# Fitting a nanobody to a Lactococcus DUF3850 protein

This site on a DUF3850 domain-containing protein from Lactococcus mixes aromatic rings with lysines, arginines and aspartates. A binder has to cover the rings while leaving the charges access to water or a partner.

Target sequence: MKTHELKLDTKYFDDVKSGKKDFEIRKNDRDFEVGDILELKKYKSYKNGKKPHYVMTDSDSVLKTYNSDRADTIKVKVKSIIKAESWNMDKNFTDPLIFEGKMIFKYGISGVSKVLKDYFGSEYVPDGYVVMKIEVVPVEGNE

Starting nanobody: QVQLQESGGGLVQPGGSLRLSCAASGTILSKHLTGWYRQAPGKERELVASIAVIGMLEYAESVEGRFTISRDNVKNTLYLQMNSLKPEDTAMYYCRDITLRSWGQGTQVTVSS

This is the structural model for those sequences.
């Protein structure tokens, strides 16, 4: 099982940290597997083309950095993986999504739709992307 | 009708740089997931870089740190700055509106001494 470093937009960082946003949607170019760890680095992107950057908290200040090692970080574990084809077939129904006999993302249908629109501008997941159920794990604090 | 017109390809030496442009009409790039793909001879098309509606950037591992995707929302144009080019980057490069599954016609990049 591998650890993957990924950028997480500041808009969703707190909700992932608290467990309220319990999914991630990513291009599957890393061969994600159930049980993998995602190191989600706090990251700010801009619609107007301004240079994106990592975000760190230093005492009581929120600062930018270009060093991912210094970024505020959440570790999450991949619990399940839904391919785009399976996701898109489920979204043709108005019922809540069911995955492996149980699934209701804590964000609900409207919350998930908003995240999809923020990324894709659509409720459909593009080919080659996966939706991952995630669970927050303790930050590695003893190093 | 969606039209994506790439430009900026060419022949360049290893270590060189190129900037690709993709002018779009019939779609607003800032409202969709958009990106660059490439296809080397005998290979499948692969995603090189993408930019989300919110502005989140993603890169293939093979190009991270060397390539930069950006978007000019006023000109409705997508860019790919390619630095430290390697022979392995030789490919036809395609602009894509990924959300609409629309492709450009491609621009050739050849990295050769």

All structures and binding outcomes here are computed, not measured. Numbering is sequential along each chain, not an antibody scheme. Each mutant is made from, and compared with, the working design, meaning the best so far.

## Mutant 1: CDR2 position 56

The predicted effect of changing methionine 56 to tyrosine is much weaker binding. The methionine lies against the target's Lys7, Leu8 and Tyr43, and the mutant has no reliable pose. A rigid ring may not fit where a flexible chain does.

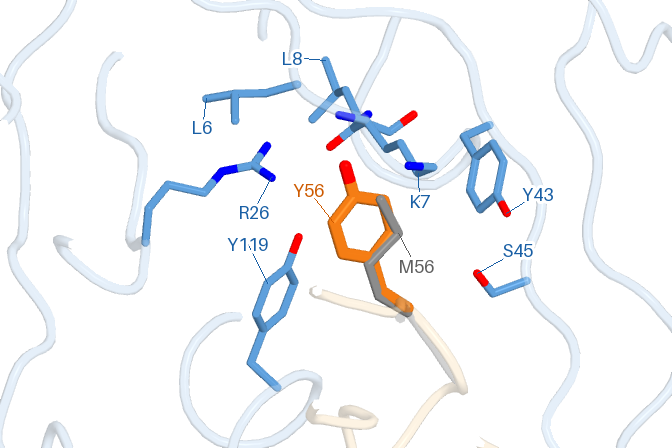
Methionine 56 (gray) to tyrosine (orange), overlaid on the earlier pose, with target residues including Lys7, Leu8 and Tyr43 in blue. Only one of the repeated predictions is pictured each time, with dashes for its possible hydrogen bonds; the discussion ignores those that don't recur across predictions.

## Mutant 2: CDR2 position 57

When you change leucine 57 to phenylalanine, predicted affinity falls sharply. The leucine rests on the target's Pro52. The mutant's placement is uncertain, but excess bulk is a plausible cause.

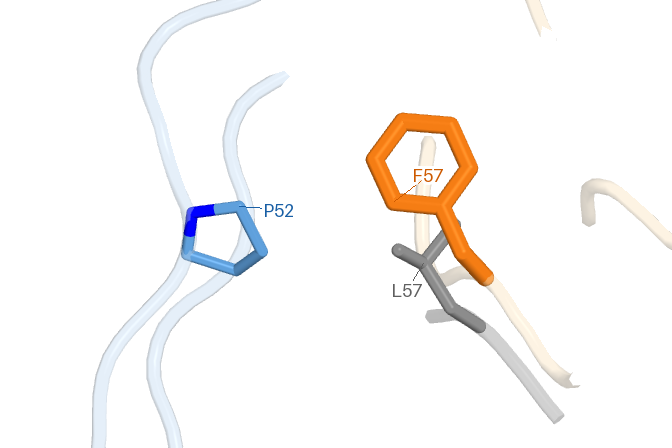
Leucine 57 to phenylalanine, with target Pro52.

## Mutant 3: CDR2 position 50

With serine 50 changed to glycine, the nanobody is expected to prove a far inferior binder. The serine only grazes the target's Tyr129, yet no convincing complex emerges without it. Glycine might loosen the base of CDR2.

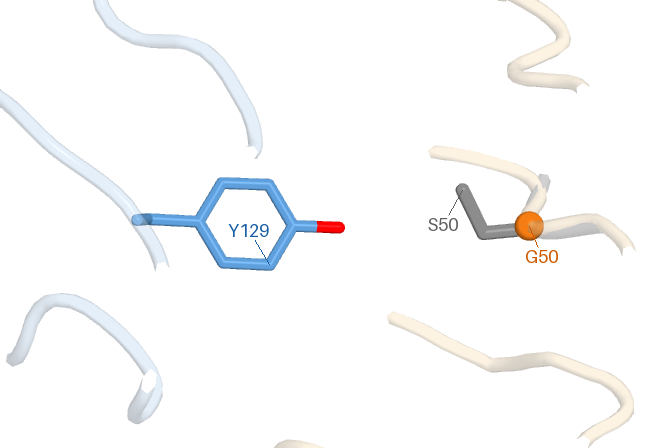
Serine 50 to glycine, overlaid on the earlier pose, with target Tyr129.

## Mutant 4: CDR1 position 34

Changing threonine 34 to valine is predicted to make binding neither stronger nor weaker. Neither of these similarly shaped residues touches the target consistently. The salt bridge from binder Glu61 to target Arg30 disappears, and the mutation is not kept.

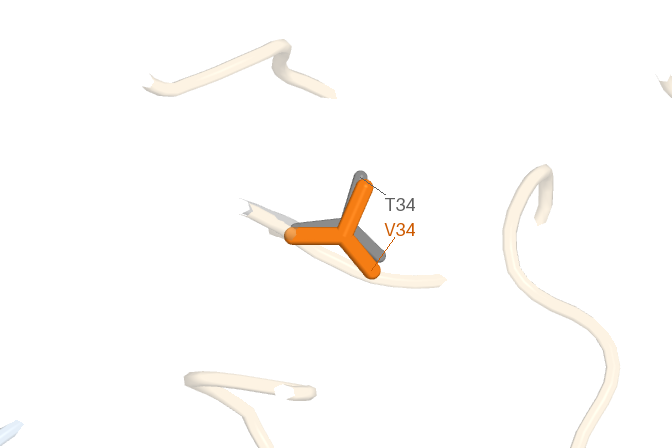
Threonine 34 to valine, with no target residue close enough to draw.

## Mutant 5: CDR2 position 56

When you change methionine 56 to leucine, predicted affinity falls. Leucine is still hydrophobic, but gives no dependable pose. Together with the tyrosine result, this suggests that the surface around target Lys7, Leu8 and Tyr43 suits a slender, unbranched chain.

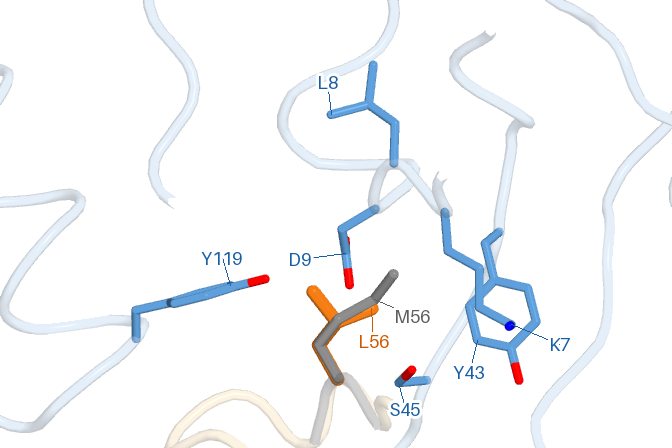
Methionine 56 to leucine, with target Lys7, Leu8 and Tyr43.

## Mutant 6: CDR2 position 59

With tyrosine 59 changed to tryptophan, the nanobody is expected to be an inferior binder. The tyrosine only brushes the target's Asp29, and the mutant cannot be placed with confidence. The larger ring may be awkward at this edge of the interface.

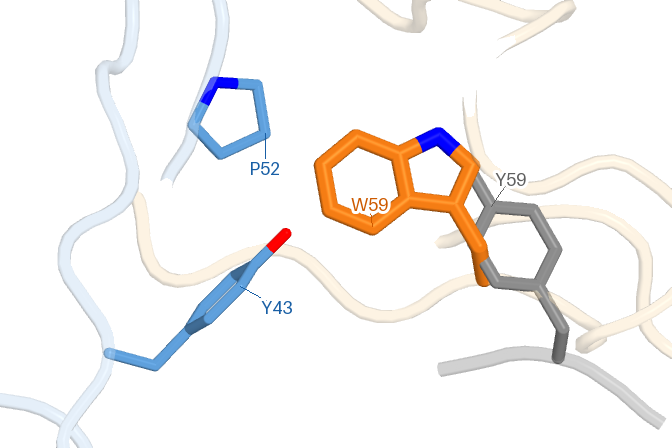
Tyrosine 59 to tryptophan, with target Tyr43 and Pro52.

## Mutant 7: CDR2 position 59

The predicted effect of changing tyrosine 59 to histidine is stronger binding. Histidine skims target Arg30 instead of Asp29, while binder Met56 loses contact with target Lys7 and Tyr43. These contacts do not explain the gain, though a smaller ring fits the trend from tryptophan. This becomes the working design.

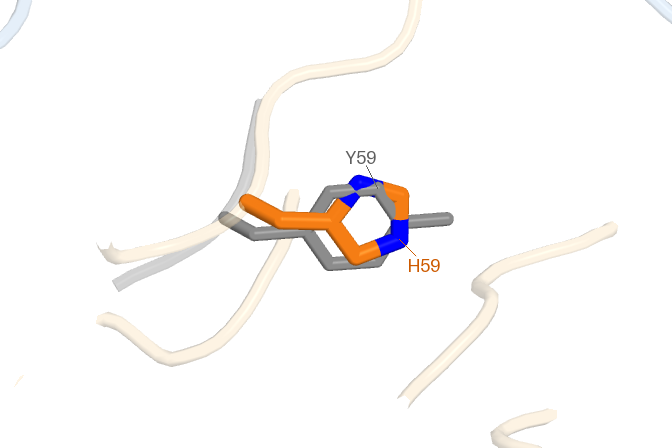
Tyrosine 59 to histidine, with no target residue close enough to draw.

## Mutant 8: CDR3 position 99

When you change threonine 99 to phenylalanine, modelled affinity drops steeply. The threonine hydrogen bonds to the backbone of target Phe120. Phenylalanine adds bulk, has no side-chain group to make that bond, and leaves the pose unresolved.

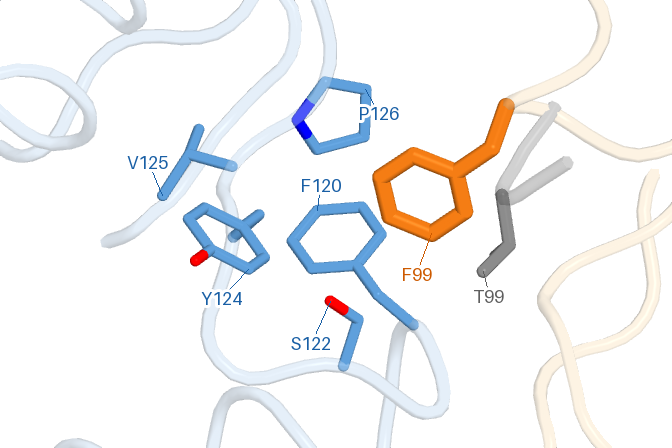
Threonine 99 to phenylalanine, with target Phe120, Ser122 and Pro126.

## Mutant 9: CDR3 position 99

With threonine 99 changed to asparagine, the binder is predicted to be far inferior, again without a trustworthy pose. Asparagine can hydrogen bond, so polarity alone seems insufficient. Reaching the target's Phe120 backbone probably depends on threonine's short geometry.

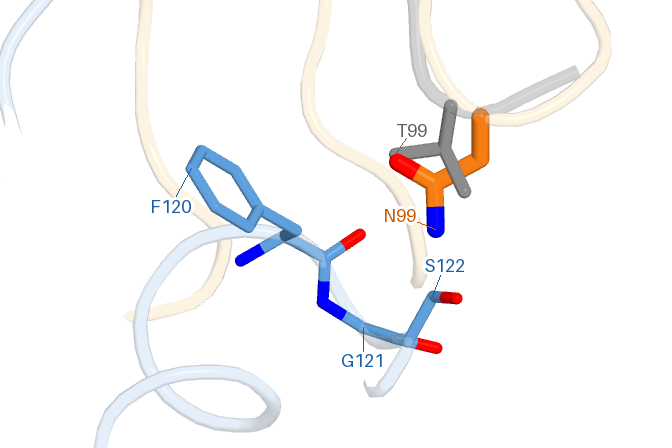
Threonine 99 to asparagine, overlaid on the earlier pose, with target Phe120, Gly121 and Ser122.

## Mutant 10: CDR1 position 33

The computed effect of changing leucine 33 to phenylalanine is stronger binding. Leucine contacts target Phe120 and Tyr129. The ring keeps both and adds Pro126, though the backbone hydrogen bond to Phe120 goes. Fuller coverage of this ring-rich patch plausibly accounts for the gain.

Elsewhere, binder Val53, Met56 and Thr99 pick up target Phe120, Tyr43 and Gly121, respectively. Binder Ile54 loses its packing and backbone hydrogen bond with target Asp118, and binder Leu57 slips off target Pro52. Phe33 joins His59 in the working design.

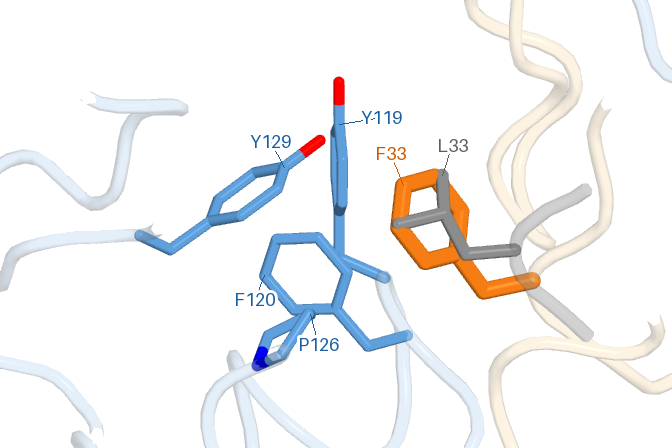
Leucine 33 to phenylalanine, with target Phe120, Pro126 and Tyr129.

## Mutant 11: CDR2 position 50

When you change serine 50 to tyrosine, predicted affinity plunges. The serine's light touch on target Tyr129 gives way to an uncertain pose. Since glycine also fares badly, this position may need a side chain but lack room for a large one.

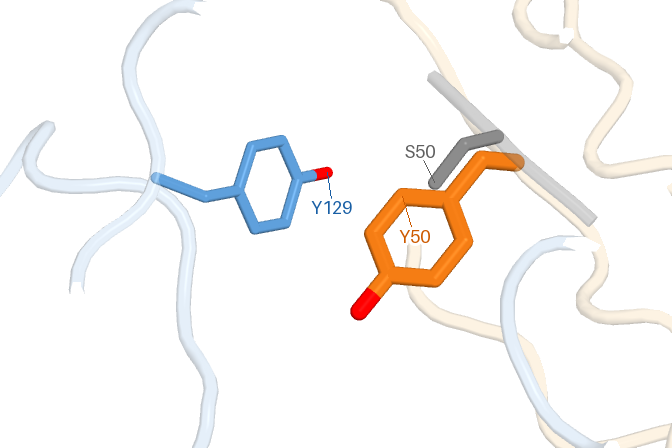
Serine 50 to tyrosine, with target Tyr129.

## Mutant 12: CDR2 position 57

With leucine 57 changed to proline, the nanobody is expected to prove a superior binder. The leucine by now scarcely reaches target Pro52, whereas proline sits against it. Unlike phenylalanine, proline is compact and restricts the backbone, which may steady CDR2. The working design takes on Pro57.

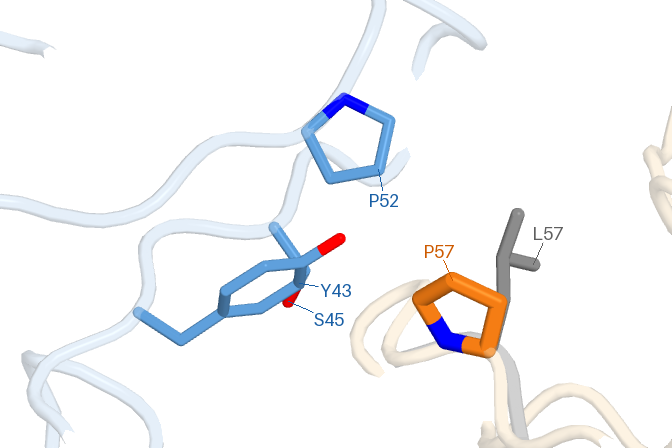
Leucine 57 to proline, with target Tyr43, Ser45 and Pro52.

## Mutant 13: CDR2 position 55

Changing glycine 55 to glutamine is predicted to make binding much weaker. Glycine lightly touches the target loop from Ser45 to Lys47. Glutamine presses against Tyr46 and Lys47 and hydrogen bonds to the Lys47 backbone.

Binder Ile54 gains backbone hydrogen bonds to target Ser45 and Asp118, but binder Met56 loses its packing and hydrogen bond with Ser45, and binder Val53 leaves target Phe120. The added side chain apparently shifts CDR2 out of a better arrangement.

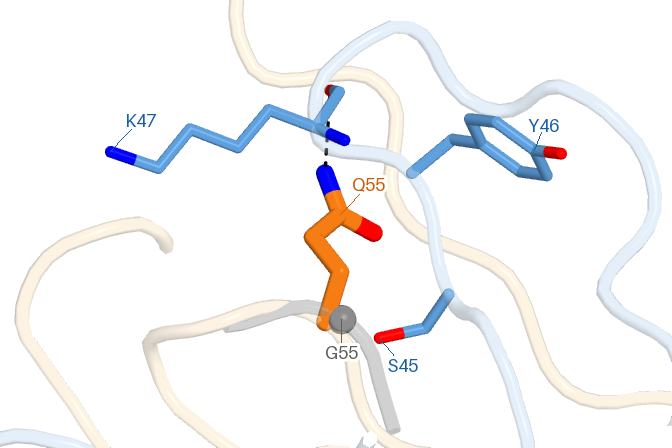
Glycine 55 to glutamine, with target Ser45, Tyr46 and Lys47.

## Mutant 14: CDR1 position 33

When you change phenylalanine 33 to tryptophan, computed affinity falls sharply. Both rings contact target Phe120, Pro126 and Tyr129. However, binder Val53 stops packing against target Tyr119 and Phe120, and framework Leu47 leaves target Lys27. New backbone bonds from binder Val53 and Ile54 to target Asp118 do not compensate. Tryptophan probably overfills a space that leucine underfills.

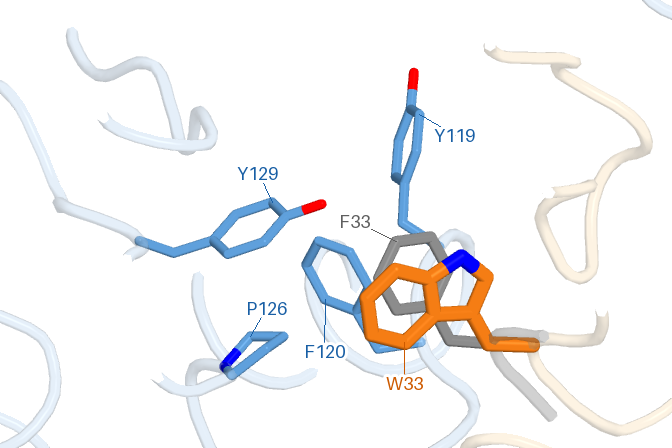
Phenylalanine 33 to tryptophan, with target Tyr119, Phe120, Pro126 and Tyr129.

## Mutant 15: CDR2 position 54

With isoleucine 54 changed to phenylalanine, the binder is predicted to be inferior. Isoleucine contacts target Asp9 and Tyr119. Phenylalanine adds Lys11, Tyr12 and Asp118, with a backbone hydrogen bond to the last, while binder Met56 loses target Tyr119. Covering charged groups with a nonpolar ring may cost more than it returns.

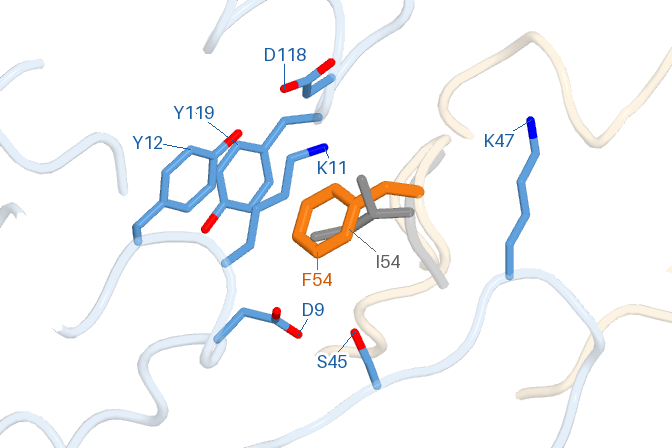
Isoleucine 54 to phenylalanine, with target Asp9, Lys11, Tyr12, Asp118 and Tyr119.

## What this target wants

The best design combines leucine 33 to phenylalanine, leucine 57 to proline and tyrosine 59 to histidine. It has a confidently modelled interface and is predicted to bind far better than the starting nanobody.

Final sequence: QVQLQESGGGLVQPGGSLRLSCAASGTILSKHFTGWYRQAPGKERELVASIAVIGMPEHAESVEGRFTISRDNVKNTLYLQMNSLKPEDTAMYYCRDITLRSWGQGTQVTVSS

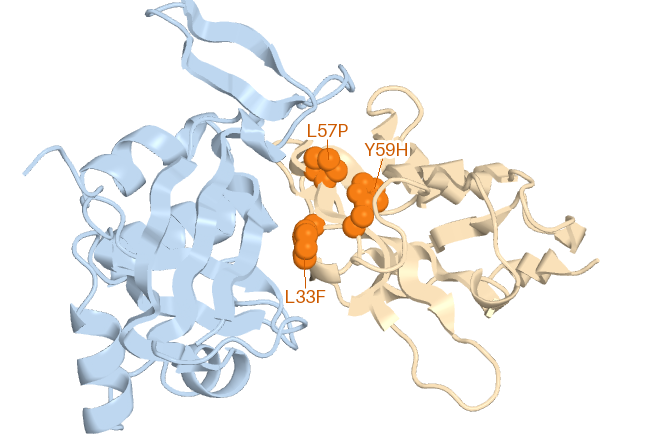
The final complex, with the target pale blue, the binder pale orange and the mutated side chains as orange spheres.

The predictions favor closely fitted hydrophobic groups around the target's Tyr119, Phe120, Pro126 and Tyr129, supplied by binder Phe33, Ala52, Val53 and Ile54. They also favor flexible Met56 near target Tyr43, compact Pro57 against target Pro52, and Thr99 bonding to the target's Phe120 backbone. Binder Ser50 and Gly55 are best left alone, and histidine is preferred over larger rings at 59.

Binder Glu58, Glu61, Glu64 and Arg101 form salt bridges with target Arg26, Arg30, Lys7 and Asp127, respectively, though no mutant tests them directly.

Above all, the predictions favor matching size over adding contacts. Avoid tryptophan at binder positions 33 and 59, and the bulky aromatics tried at 50, 54, 56, 57 and 99. Distrust new hydrogen bonds that come at the expense of CDR2 packing.